# Mutating a three-helix minibinder against thiosulfate sulfurtransferase

The binder covered a surface of an actinomycete thiosulfate sulfurtransferase where a helix rich in aromatic residues met asparagine-bearing loops, with charged side chains around the rim. All structures and binding outcomes described here were computed, and none was measured.

Target sequence: MARSDVLVSADWAESNLSNPEAANIVFVEVDEDTSAYDDGHIPGAIKLDWRTDLQDPVKRDFVDAQQFSKLLSDRGISNDDTVVLYGGNNNWFAAYAYWYFKLYGHEKVKLLDGGRKKWELDGRPLSTDTVTRPATSYSAARRTMPSVHSVTR

Starting binder, 64 residues: DEFERRFRELYRLNREFNRRIDEGEIRSREEYDRIRRRLDELQVEFFEEFGGQGFAERYYRERR

Folding the sequences together gives this model.
Amino acid sequence: MARSDVLVSADWAESNLSNPEAANIVFVEVDEDTSAYDDGHIPGAIKLDWRTDLQDPVKRDFVDAQQFSKLLSDRGISNDDTVVLYGGNNNWFAAYAYWYFKLYGHEKVKLLDGGRKKWELDGRPLSTDTVTRPATSYSAARRTMPSVHSVTR
Amino acid sequence: DEFERRFRELYRLNREFNRRIDEGEIRSREEYDRIRRRLDELQVEFFEEFGGQGFAERYYRERR
Repeated sequence: MARSDVLVSADWAESNLSNPEAANIVFVEVDEDTSAYDDGHIPGAIKLDWRTDLQDPVKRDFVDAQQFSKLLSDRGISNDDTVVLYGGNNNWFAAYAYWYFKLYGHEKVKLLDGGRKKWELDGRPLSTDTVTRPATSYSAARRTMPSVHSVTR
Repeated sequence: DEFERRFRELYRLNREFNRRIDEGEIRSREEYDRIRRRLDELQVEFFEEFGGQGFAERYYRERR
């Protein structure tokens, strides 16, 4: 995938706040400290904690396909959703999550250009509502995990 | 090690950009947008190549 196909503009994202159901768009905030989500997030966005949600403490690093499927099912993400990832810390953890979605076969995934900080500096809409979505039946593609540099296993 | 070099450069770029924002050194929206887009692109590239190579453990080691 070309890198220019990864990023979506904040203007585009904001224009989709008024009718996200029609576009099957899910905004997902990925943070190191999810208290940022509680202080204000894109309206309708759900949260992922880059450590507790995206890392398996037993396996040292990232979760397997079954764990990823359960996570997304519990958060209410469907295989057909367009997932728009953003976060703090200049999108570092959102870009990490983007790689996760691609790793497990979720092709309709985007990164918000400028992440959380640009959204805030632009004065764009924020919500403090806790968002919950009905669980789905997400099925991650089974992929050969990249060789992690965990020769220590 | 290429993972280590790329990680350090990306970590440094992130810190420098944050400093410039906090100190008011980025004076136009066009400059902000240009730098952020490039940084976003570099981060996607990094994970495409190195995503399975222990980013989480390495990141926490740097923060200590």

Each mutant was compared with the parent sequence, the best design up to that point. Mutations are always in the binder, and residues of the enzyme are marked as the target's.

## R36V

R36, in helix 2, packed against target N90 and G114 and hydrogen-bonded to their backbones. Valine made the modelled interaction much weaker, leaving no reliable pose. This parent may have needed arginine's reach to hold those loops.

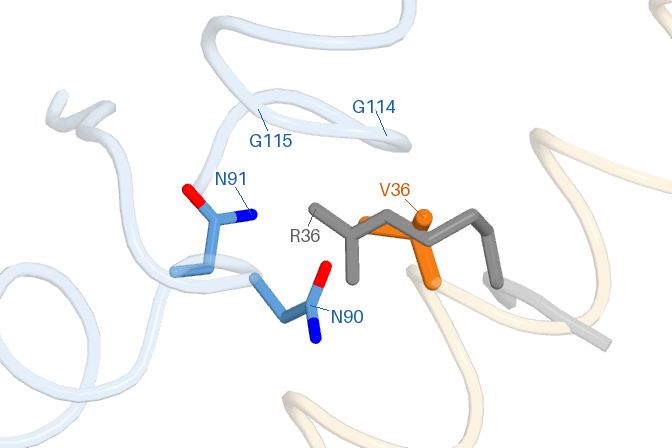
R36V overlaid on the parent's pose near target N90 and G114, with the old side chain gray, the new one orange and target residues blue. These views use one predicted model apiece and draw its polar contacts as dashes; the text goes by what most predictions agree on, which may be fewer bonds.

## L39I

L39, in helix 2, rested against target N90. The predicted effect of isoleucine was positive, and this mutant became the parent sequence. I39 only grazed N90, while the backbone of binder G54 gained a hydrogen bond to target D61. Local contacts did not explain the benefit, though the binder may have settled differently.

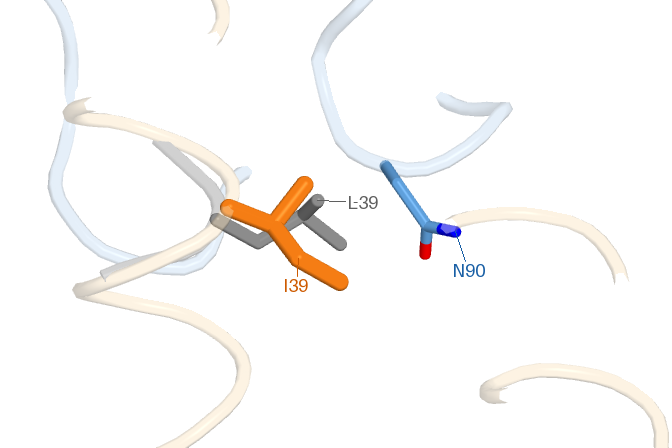
L39I beside target N90.

## Q43H

Q43, in helix 2, hydrogen-bonded to the target's N90 backbone and to W92, against which it also packed. With histidine, the predicted effect was strongly negative. No dependable pose emerged, perhaps because a rigid ring could not reproduce glutamine's bonds in this parent.

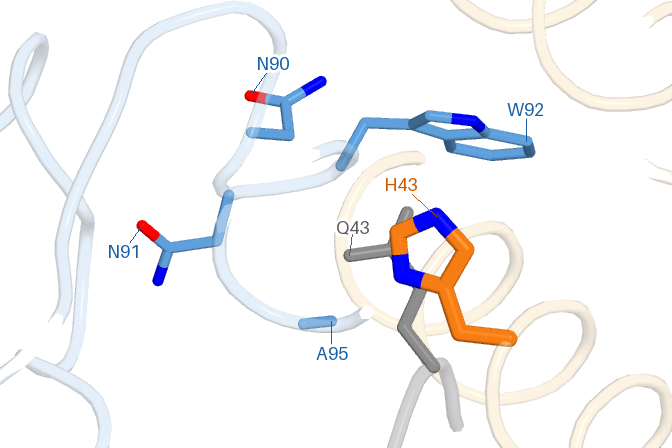
Q43H near target N90, N91 and W92.

## G52M

G52, in the loop between helices 2 and 3, lightly touched target D61, Y96 and W99. Methionine weakened the modelled interaction, even though it packed against target F62, Y96, W99, Y100 and L103. Losing glycine's backbone freedom may have cost more than the packing returned.

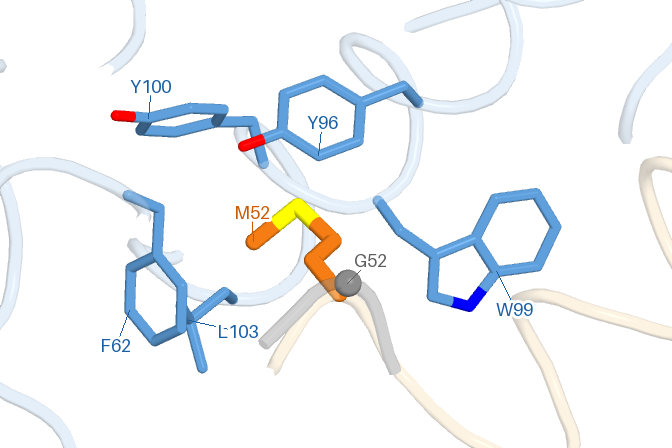
G52M among target F62, Y96, W99, Y100 and L103.

## Y32L

Y32, in helix 2, lay against target L121. Changing it to leucine had a large negative predicted effect, and the binder could not be placed confidently. The smaller side chain may have covered this edge of the site less well.

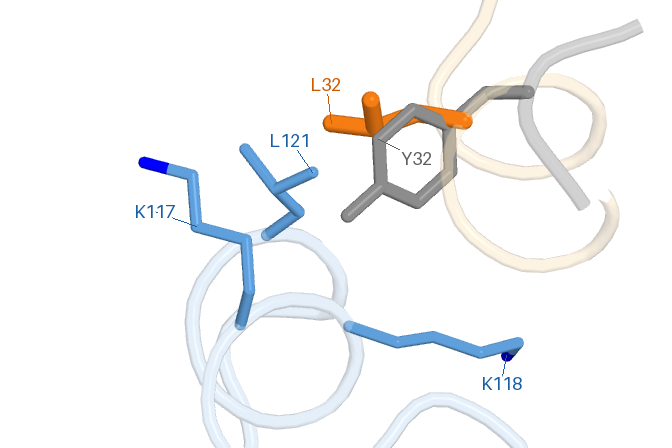
Y32L overlaid on the parent's pose near target K117, K118 and L121.

## F47V

F47, in helix 2, packed on target A95, Y96 and W99. The modelled interaction became far weaker with valine. Of those partners V47 kept only W99, suggesting that a large ring was needed to span this hydrophobic patch.

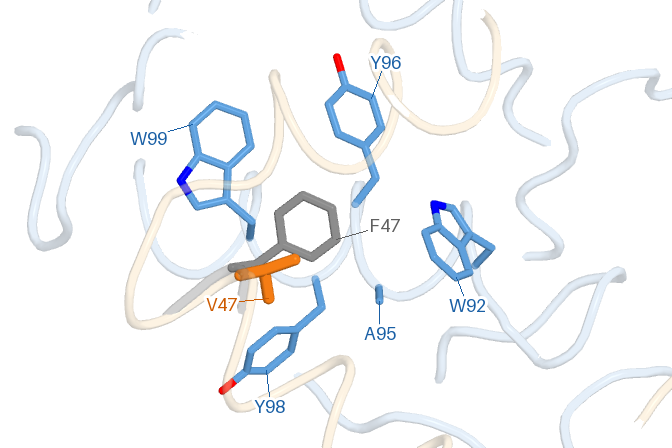
F47V facing target A95, Y96 and W99.

## F17Y

F17, in helix 1, brushed target N90. Tyrosine left the modelled interaction essentially unchanged, and the parent was kept. Y17 was equally peripheral, so its hydroxyl probably had little to offer.

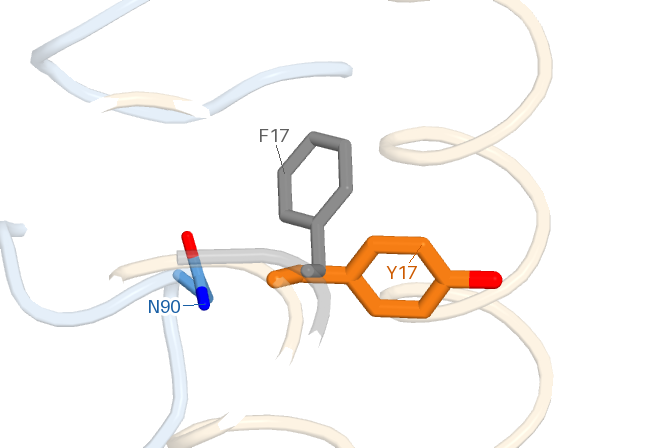
F17Y beside target N90.

## R29A

R29, in helix 2, formed a salt bridge with target D122 and packed on L121, although it lay near the like-charged K118. The predicted effect of alanine was negative. A29 made no lasting target contact, so the bridge and packing apparently outweighed any repulsion.

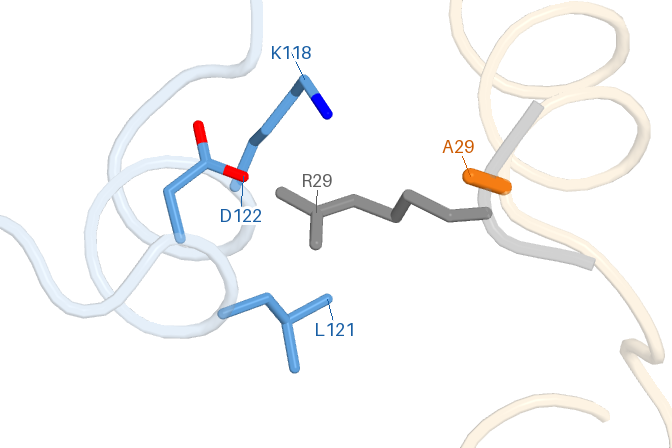
R29A near target K118, L121 and D122.

## N18E

N18, in helix 1, hydrogen-bonded to target N90. Glutamate gave a weaker modelled interaction. The bond survived, although binder G54 lost its link to target D61. The cause was unclear, but a neutral amide may suit this polar loop better than a charge.

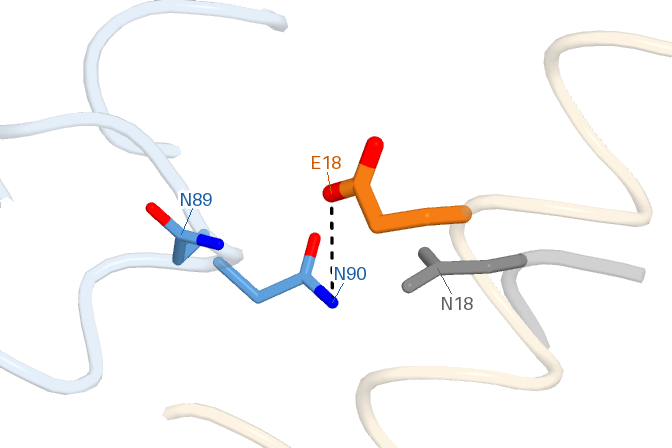
N18E near target N89 and N90.

## E45W

E45, in helix 2, made glancing contact with target M1 and R3. Tryptophan had no appreciable predicted effect and was not retained. W45 packed on R3, but contact with a possibly mobile chain end may have been worth little.

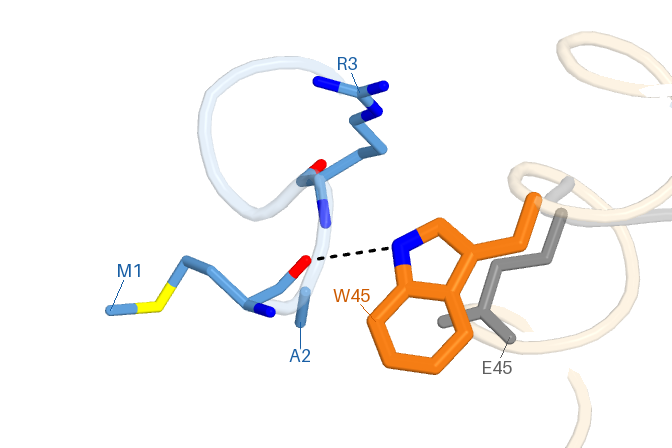
E45W near target M1, A2 and R3.

## V44T

V44, in helix 2, packed against target R3, V6 and Y98. With threonine the modelled interaction weakened sharply, and no credible pose remained. The two side chains have similar shapes, so the likely problem was a hydroxyl in a largely nonpolar spot.

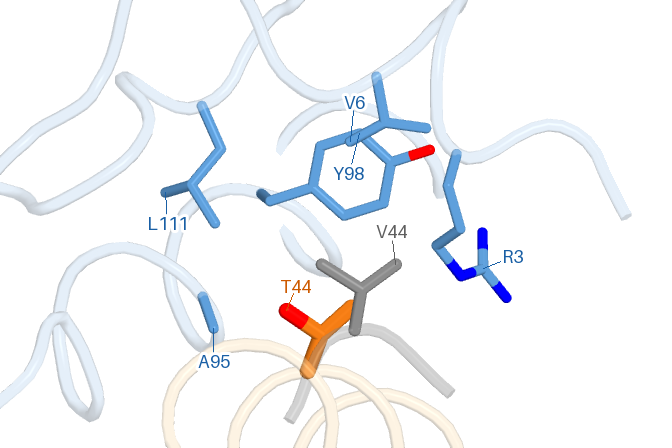
V44T overlaid on the parent's pose near target R3, V6 and Y98.

## D40T

D40, in helix 2, packed on target L7 and hydrogen-bonded to N91 and the G114 backbone, close to the target's acidic D113. Threonine made the modelled interaction much stronger, and the mutant, now carrying L39I and D40T, became the parent sequence.

T40 hydrogen-bonded to the target's N90 backbone and packed on N91. Elsewhere, binder N14 gained a bond to target N89, and binder Y11 and F17 packed on target W92 and N90, respectively. Threonine probably relieved repulsion from D113 while preserving a polar link to the asparagine loop.

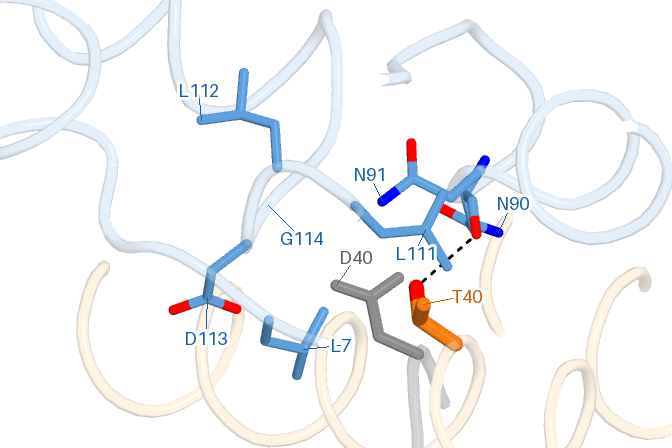
D40T near target L7, N90, N91, D113 and G114.

## Q43H in the T40 background

Q43 now hydrogen-bonded to the backbones of target N90 and W92 and packed on W92. This time the predicted effect of histidine was neutral, and glutamine stayed. H43 lost the N90 bond but still bonded to and packed on W92. Since only D40T separated the two parents, T40 presumably anchored this loop well enough to tolerate the change.

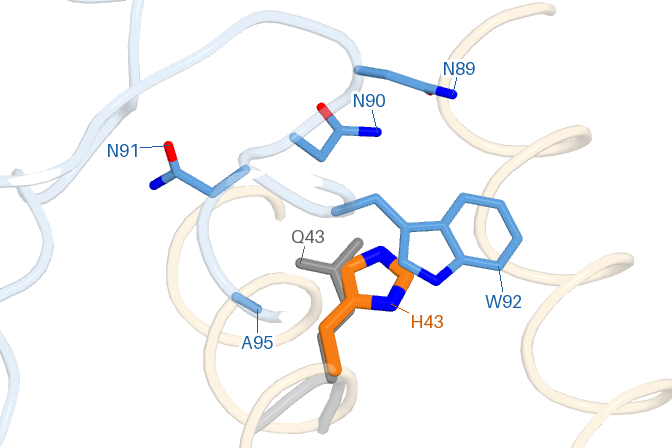
Q43H near target N89, N90, N91 and W92.

## Q53E

Q53, in the loop before helix 3, packed on target F62. The modelled interaction held steady with glutamate, and the parent was retained. E53 preserved that packing, and its charge near target D61 seemed to cost little, perhaps because of solvent screening.

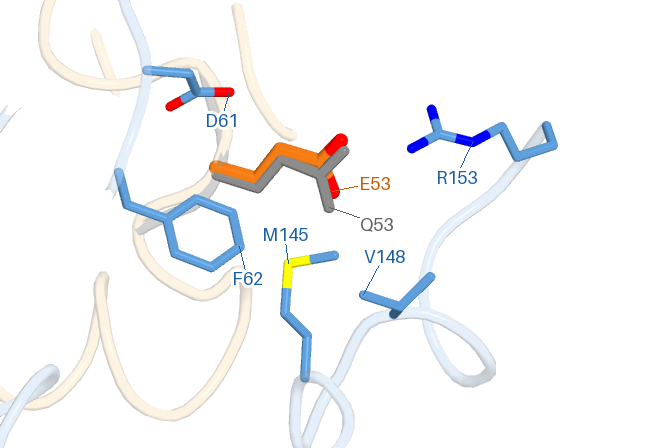
Q53E beside target D61 and F62.

## R36T

In this parent, R36 hydrogen-bonded to target N90 and packed on N90, G114 and K117. Threonine made little predicted difference and was not adopted. T36 scarcely reached N90 and G114, but binder Y32 gained packing on target K117 and K118, and binder D33 formed a salt bridge with K118, possibly compensating. The contrast with R36V could reflect either threonine's hydroxyl or the improved parent.

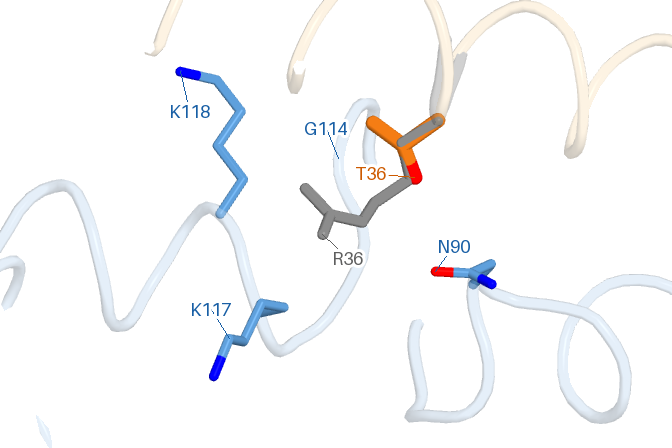
R36T near target N90, G114, K117 and K118.

## G51I

G51, in the loop after helix 2, just touched target W99. Isoleucine had a strongly negative predicted effect, with no trustworthy pose. Its branched side chain may have crowded the target or distorted the turn.

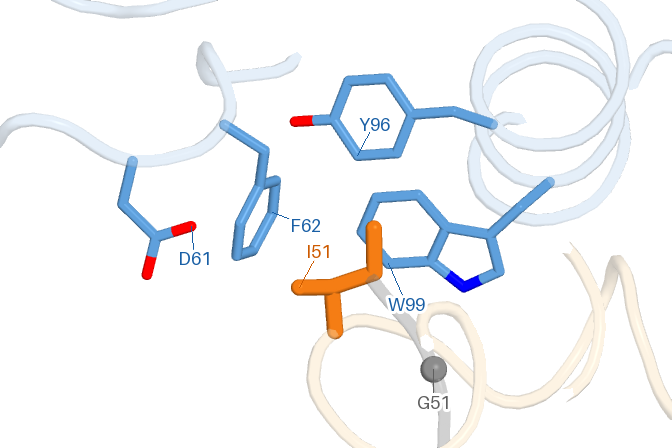
G51I overlaid on the parent's pose near target D61, F62, Y96 and W99.

## N14M

N14, in helix 1, hydrogen-bonded to target N89 and N90 and packed on W92. Methionine made the modelled interaction far weaker. M14 packed on N90 and W92 without those bonds, and binder N18 also lost its bond to N89. Packing apparently could not replace the amide network.

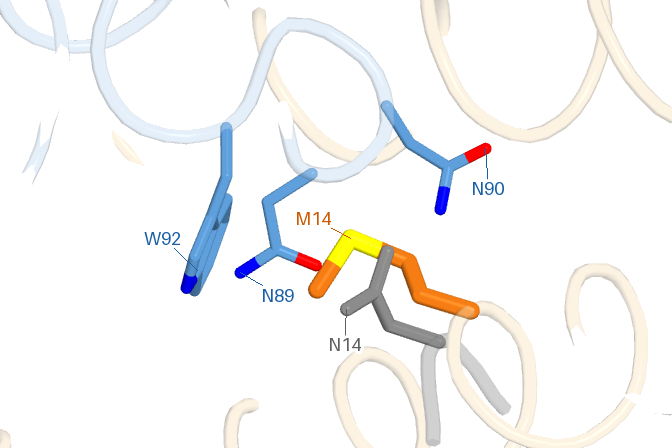
N14M near target N89, N90 and W92.

## The design with L39I and D40T

The best design carried L39I and D40T. Its modelled interaction was much stronger than that of the starting binder, and its interface was predicted with confidence.

Final sequence: DEFERRFRELYRLNREFNRRIDEGEIRSREEYDRIRRRITELQVEFFEEFGGQGFAERYYRERR

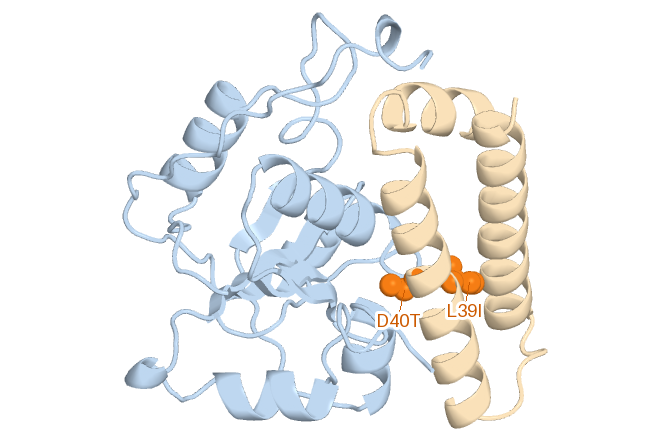
The final complex, with the target pale blue, the binder pale orange and the mutated side chains as orange spheres.

## What the target wants from a binder

The predictions favor neutral hydrogen-bonding side chains facing the target's N89–N91 loop: asparagine at binder positions 14 and 18, threonine at 40 and glutamine at 43, where histidine was tolerated only alongside T40. Acidic residues at 18 and 40, and methionine at 14, fared worse.

The target's aromatic surface favors hydrophobic cover. Binder F47 spanned target W92, A95, Y96 and W99, and position 44 preferred valine to polar threonine. Binder F7, L10, Y11, F55 and Y59 also packed on target W92, although they were never mutated.

At the rim, the predictions favor arginine at binder position 29, opposite target D122, and tyrosine at 32. Arginine remained a sound choice at 36, and isoleucine was preferred at 39. Positions 17, 45 and 53 accepted the substitutions tried, whereas bulky replacements for G51 and G52 are predicted to weaken binding and are best avoided.